# Designing a nanobody against a DUF4440 protein

A glutamate sits in a loop of the target, a DUF4440 domain-containing protein from Chloroflexota, where polar side chains of the starting nanobody gather around it. Nothing here was tested in a laboratory: all structures and binding outcomes are model predictions.

Target: MNHSLEEIVHAEKQFQQAMVNNDVQALARLIHDDLVFIDVEGNVQGKRDDIESHASGAVVQTAVEFVEEPVMQLYGESAIVAVKAHVKVRLQGKPLEAFCRYLRVWLFQDERWQIISGTVRIIS

Starting nanobody: EVQLVESGGGVVQPGRSLRLSCAASGFTLSDYNMHWVRQAPGKGLEWIGNILYDGGTQYNPSLKSLVTISRDDSTNTLYLQMNSLRAEDTAIYYCARSARGGGGRGGLPYFDYWGKGTLVTVSS

Computed backbone of the complex, before any changes:
Amino acid sequence: MNHSLEEIVHAEKQFQQAMVNNDVQALARLIHDDLVFIDVEGNVQGKRDDIESHASGAVVQTAVEFVEEPVMQLYGESAIVAVKAHVKVRLQGKPLEAFCRYLRVWLFQDERWQIISGTVRIIS
Amino acid sequence: EVQLVESGGGVVQPGRSLRLSCAASGFTLSDYNMHWVRQAPGKGLEWIGNILYDGGTQYNPSLKSLVTISRDDSTNTLYLQMNSLRAEDTAIYYCARSARGGGGRGGLPYFDYWGKGTLVTVSS
């Protein structure tokens, strides 16, 4: 199957919207069951941890805005995305914001693109 | 009862150094990842850096050369050393405890306890 970068651009937009809208069902379709994510503190997170964070009302009002053109590379059934984003969340009434750089690995499986791995660093 | 109390703020001239303290009670600092954040007038919270339970540190790259975070386990006290202070460093400075196991949105930490903050004013 030949894939295009436009497919990854679309998947990334769907993911961004699902995050901002706290759309747990969309996130469940976009995140691979075998997710391995490393957060800013070095914790290894899985899909259950991520979905429960959204569902439990560990309340995060978020805006996620890409602030530069992402780096995107296709390798067969996989894609690598590196992107800088301005992230805004709200924690217990206090807004927190940061500029972050994300690395995400997408896998095409079960007729759709799914995030299978990633990590993040705070830039500022 | 978990408490975090920041101190050491005040008025300081540009170019000077200042060390802030965060006295912790109700828990052992070295069992948690601890963070410093600040809020300048009219702005959202800005992440300064952390010290992880194992002693590793991470810093906001825009502040990396200007700040150092340390911890004294014998007094259960967290420190923020700030050098070469500028007018834009005027802010309320908070220490915050990261919840164990992650749980923040977008890979950012979730802070389950915050101090009340200490004001630093950099003025000539």

Numbering is sequential along each chain, not by an antibody scheme. That glutamate is target E41. Edited residues always belong to the binder, and the residues they touch to the target. Binder positions 33 and 35 lie in CDR1, and 98–112 in CDR3. The incumbent is the best design so far.

## Step 1

Problem: R105 hydrogen-bonds to target N22 and H54, L108 touches V87, V89 and I122, and P109 touches V40. What does R105→V + L108→F + P109→F do?

Solution: It is predicted to bind worse. V105 reaches a hydrophobic pocket around target F37, and both rings add contacts. Lost hydrogen bonds to target V40 and Q92 may outweigh these gains.

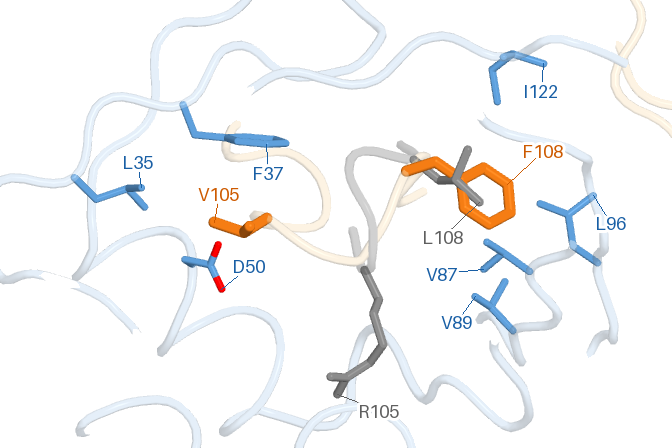
R105→V + L108→F near target F37 and V89, with the old binder overlaid on the new pose (old side chains gray, new orange, target blue). Here and below, any dashes link polar atoms that lie close in one sampled model; the text goes by what most predictions agree on, which may be fewer bonds.

## Step 2

Problem: The backbones of G103 and G106 hydrogen-bond to target S53 and Y102 respectively, while D112 grazes Q92. How does G103→L + G106→R + D112→L fare?

Solution: The variant is predicted to bind far worse, with no reliable pose. Bulky replacements may obstruct the glycine-rich loop.

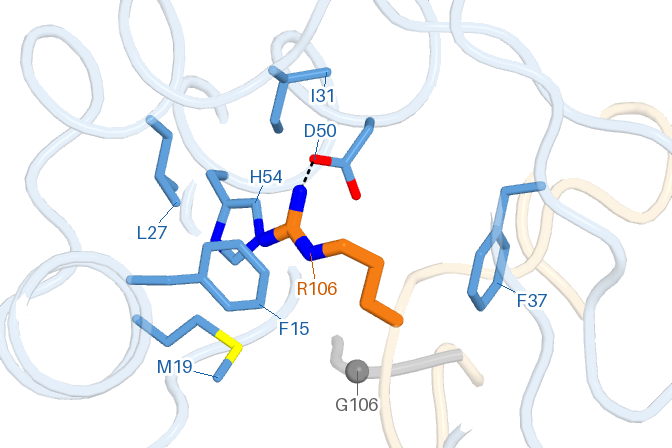
G106→R near target F15, M19 and F37.

## Step 3

Problem: S98 hydrogen-bonds to target E41, and G106 to Y102. What follows from S98→I + G106→L?

Solution: This pair is predicted to bind far worse, and its placement is uncertain. Isoleucine lacks serine's hydroxyl and leucine may crowd the loop, so either could be responsible.

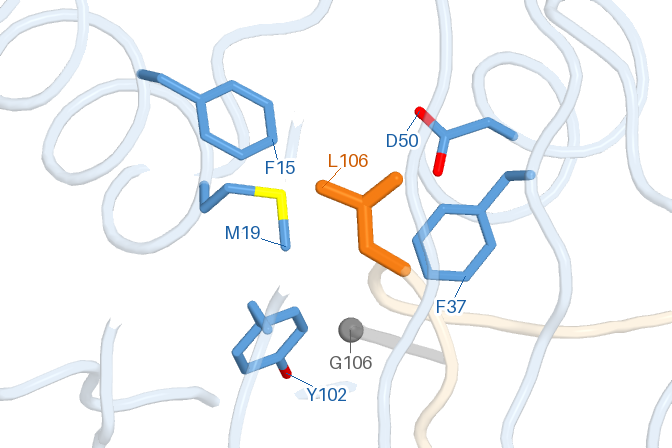
G106→L, overlaid on the earlier pose, near target M19 and Y102.

## Step 4

Problem: G102 grazes target D39, G107 bonds to the V40 backbone, and L108 rests against V87 and V89. What about G102→A + G107→T + L108→G?

Solution: It is predicted to bind far worse, without a dependable pose. Removing leucine plausibly costs a hydrophobic anchor, though the glycine replacements may contribute.

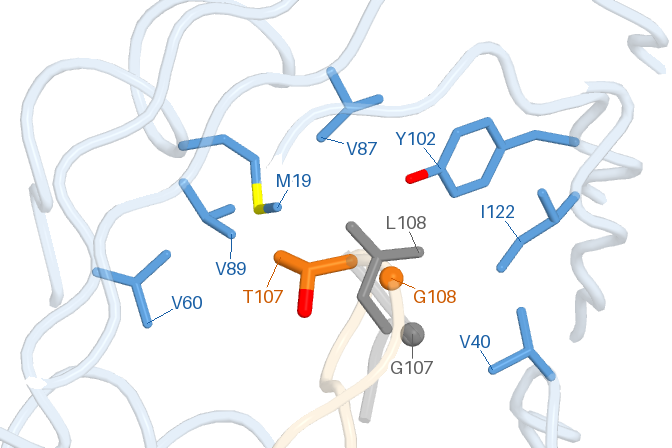
G107→T + L108→G, overlaid on the earlier pose, near target V40, V87 and V89.

## Step 5

Problem: G103 hydrogen-bonds to target S53, which G104 brushes. What does G103→L + G104→D change?

Solution: The result is predicted to bind far worse, so the start remains the incumbent. No trustworthy pose emerges; perhaps the loop needs glycine's flexibility here.

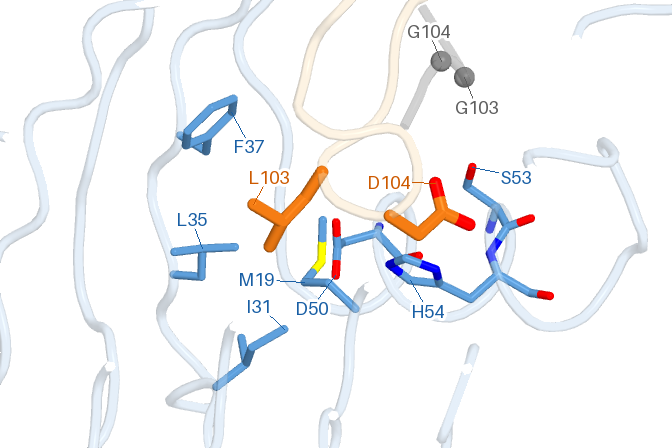
G103→L + G104→D, overlaid on the earlier pose, near target D50 and S53.

## Step 6

Problem: G101 hydrogen-bonds to target Q45, R105 lies against H54, V60 and T62, and Y110 meets L91 and Q92. How does G101→K + R105→M + Y110→N compare?

Solution: It is predicted to bind better and becomes the incumbent. K101 forms a salt bridge with target D49, N110 touches V59, and M105 settles among F15, I31, L35, F37 and I115. Flexible, nonpolar methionine probably suits that pocket, but no edit is isolated.

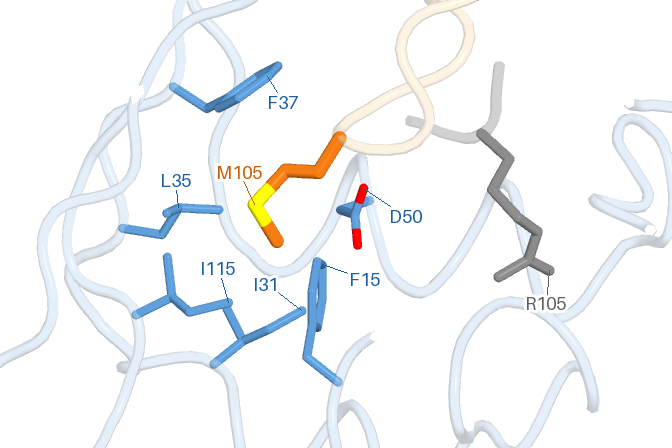
R105→M near target F15, I31 and F37, with the old binder overlaid on the new pose.

## Step 7

Problem: G104 skims target F37 and D50, G107 skims V40, and F111 contacts L91 and Q92. What happens with G104→W + G107→M + F111→Q?

Solution: This design is predicted to bind far worse and cannot be placed reliably. Tryptophan may be too large for the pocket entrance.

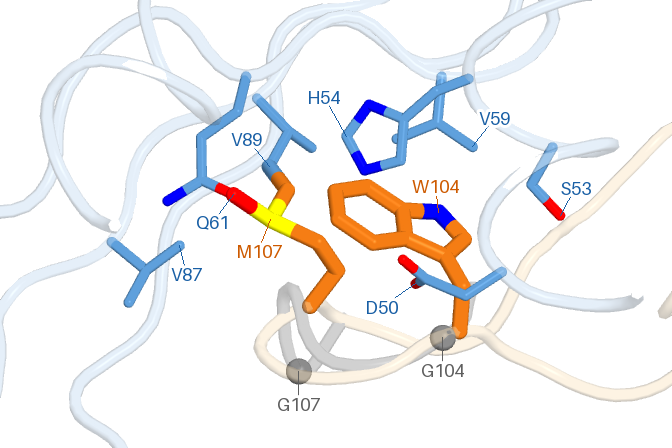
G104→W + G107→M near target D50, H54 and V59.

## Step 8

Problem: H35 hydrogen-bonds to target E41, and G102 lightly touches D39. Where does H35→K + G102→N lead?

Solution: The pair is predicted to bind worse, although K35 forms a salt bridge with E41 and N102 bonds to D39. Binder Q58 loses its hydrogen bond to target V40, which may offset both.

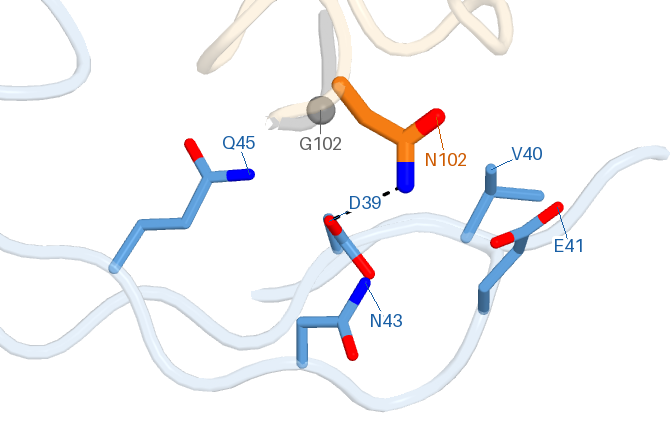
G102→N near target D39, N43 and Q45.

## Step 9

Problem: P109 rests on target V40, and F111 on L91. What is the effect of P109→F + F111→M?

Solution: The variant is predicted to bind better, and both edits carry forward. F109 spans target V40, E41, L91 and I122, while M111 preserves the old contacts. Broader packing may help, although F109 also appears in the losing step 1.

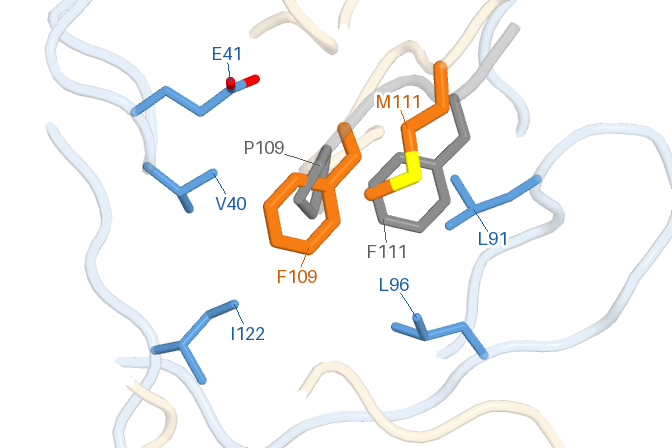
P109→F + F111→M near target V40, L91 and I122.

## Step 10

Problem: N33 hydrogen-bonds to target E41, K101 now only grazes D49, and G106 bonds to Q61. How does N33→E + K101→F + G106→A fare?

Solution: It is predicted to bind far worse. F101 touches target D49 and A106 reaches M19 and H54, but E33 puts a negative charge beside E41, probably repelling it.

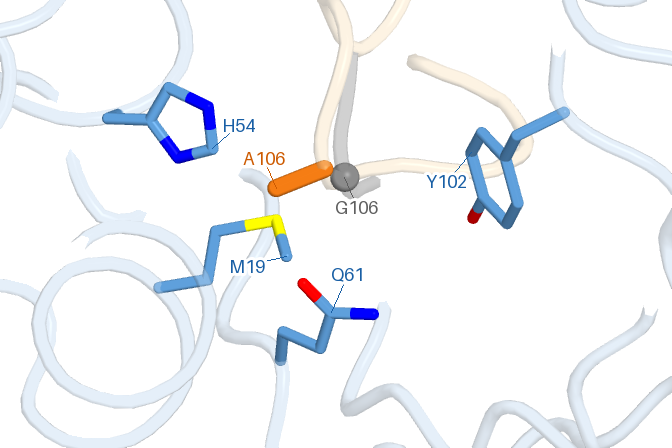
G106→A near target M19, H54 and Q61.

## Step 11

Problem: G103 brushes target V59, L108 covers V87, V89 and C100, and M111 touches L91. What comes of G103→A + L108→T + M111→W?

Solution: The combination is predicted to bind worse. A103 meets target V59 and W111 adds L96, but T108 packs only against I122. Leaving the valine patch is the likely cost.

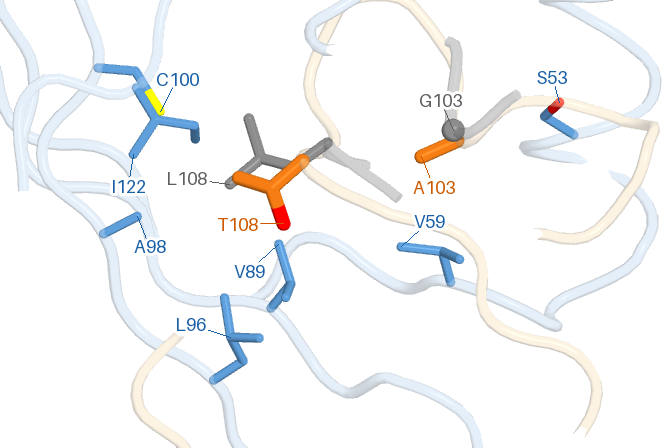
G103→A + L108→T near target V59, V89 and I122.

## Step 12

Problem: M105 fills the pocket around target F37, and M111 contacts L91 and Q92. What does M105→A + M111→F do?

Solution: It is predicted to bind far worse. F111 keeps the same partners, while A105 packs against F37 alone. Emptying the pocket probably explains most of the loss.

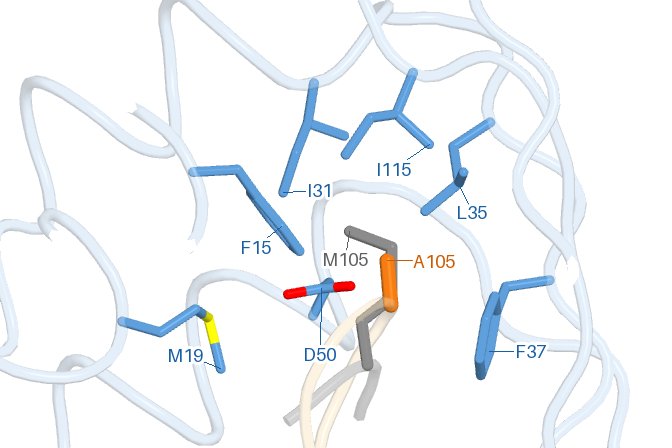
M105→A near target F15, F37 and I115.

## Step 13

Problem: H35 hydrogen-bonds to target E41, G103 grazes D39, and G107 grazes V59. How does H35→N + G103→A + G107→L compare?

Solution: This design is predicted to bind better and takes over as incumbent. N35 nearly releases target E41, the A103 backbone bonds to D39, and L107 lies across S53, H54, V59 and V60. That packing may drive the gain, but the edits are not separated.

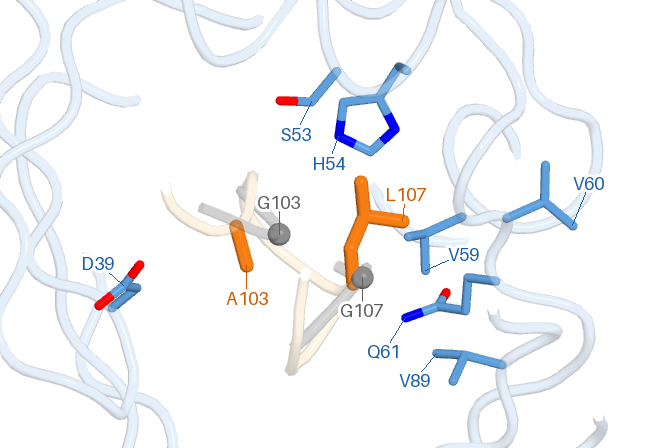
G103→A + G107→L near target D39, H54 and V59.

## Step 14

Problem: A103 bonds to target D39, while G104 skims F37, D50, S53 and H54. What about A103→G + G104→A?

Solution: The swap is predicted to bind far worse. G103 keeps the D39 bond and A104 meets D50, while binder G106 loses its bond to target Q61. Even a methyl group at 104 may displace the loop.

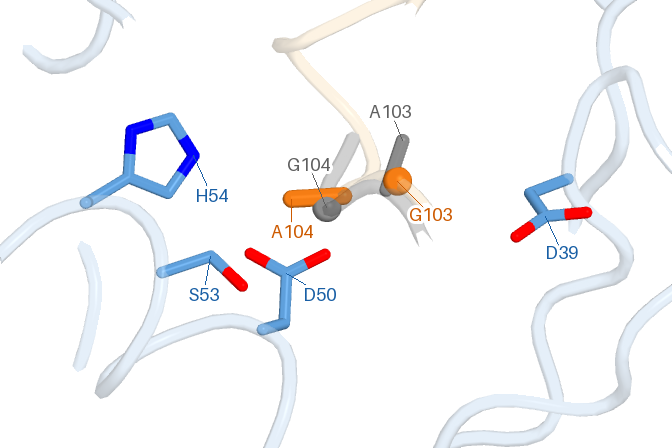
A103→G + G104→A near target D39 and D50.

## Step 15

Problem: N33 and S98 hydrogen-bond to target E41, and K101 contacts Q45 and D49 and pairs with E52. What follows from N33→T + S98→N + K101→H?

Solution: The variant is predicted to bind far worse. T33 and N98 still bond to E41, but H101 has no stable partner, suggesting that the salt bridge matters.

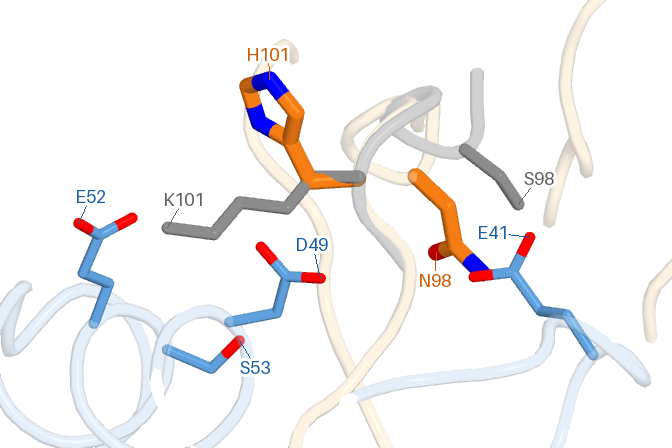
S98→N + K101→H near target E41, D49 and E52.

## Step 16

Problem: G102 lightly touches target D39 and Q45, and D112 brushes Q92. Where does G102→L + D112→Q lead?

Solution: It is predicted to bind far worse. Q112 stays peripheral, while L102 presses on target D39 and E41. Binder A103 and M105 lose backbone bonds to D39 and H54 respectively, so leucine may distort the loop.

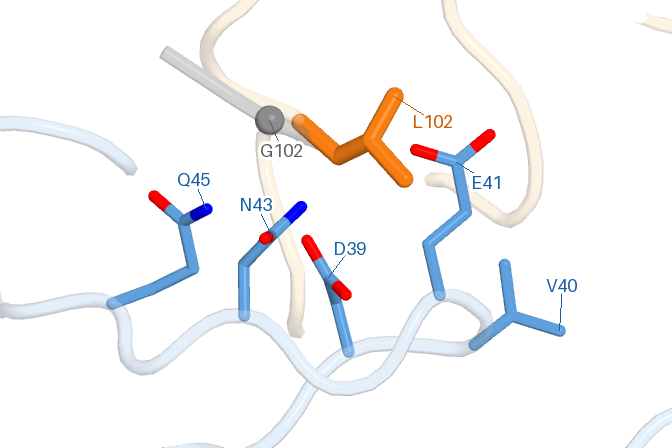
G102→L near target D39, E41 and Q45.

## Step 17

Problem: A103 bonds to target D39, L107 covers S53, H54, V59 and V60, and L108 touches V87 and V89. What does A103→L + L107→I + L108→V change?

Solution: The result is predicted to bind far worse. L103 touches D39 without bonding, I107 misses V60, and V108 trades the valines for C100. Shape seems to matter as well as hydrophobicity.

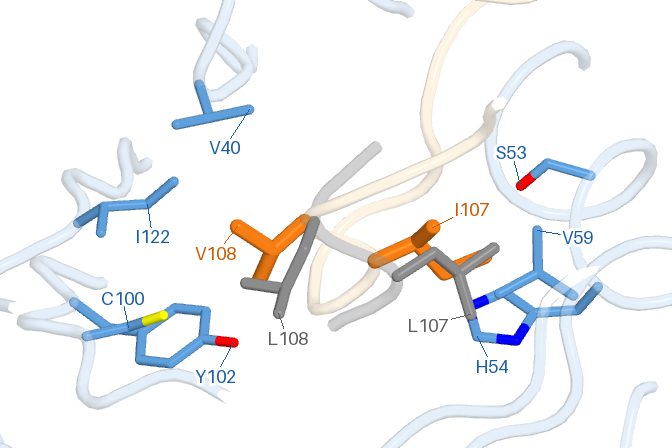
L107→I + L108→V near target H54, V59 and C100.

## What the target wants

The best design, from step 13, carries H35→N + G101→K + G103→A + R105→M + G107→L + P109→F + Y110→N + F111→M. It is predicted to bind far better than the start, with a confidently modelled interface.

Final nanobody: EVQLVESGGGVVQPGRSLRLSCAASGFTLSDYNMNWVRQAPGKGLEWIGNILYDGGTQYNPSLKSLVTISRDDSTNTLYLQMNSLRAEDTAIYYCARSARKGAGMGLLFNMDYWGKGTLVTVSS

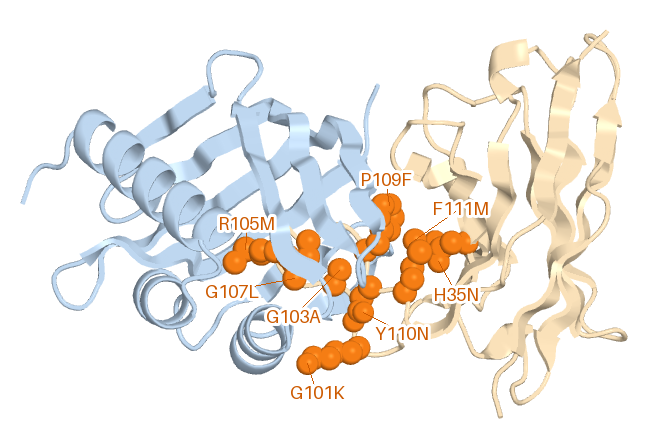
The final complex, with the target pale blue, the binder pale orange and changed side chains as orange spheres.

The predictions favor a CDR3 with well-fitted hydrophobic side chains: methionine at 105 in the target's F37 pocket, leucine at 107 against V59 and V60, and leucine at 108 against V87 and V89. Binder F109 and M111 extend this surface to target I122 and L91, supported by framework L45, W47 and P61. They also favor lysine at 101 near target D49 and E52, and neutral hydrogen-bond donors at 33 and 98 for E41.

Because edits come in groups, these preferences remain inferences. The predictions argue against replacing binder glycines 102, 104 and 106, adding bulk at 103, shrinking 105 or 108, or placing a negative charge beside target E41.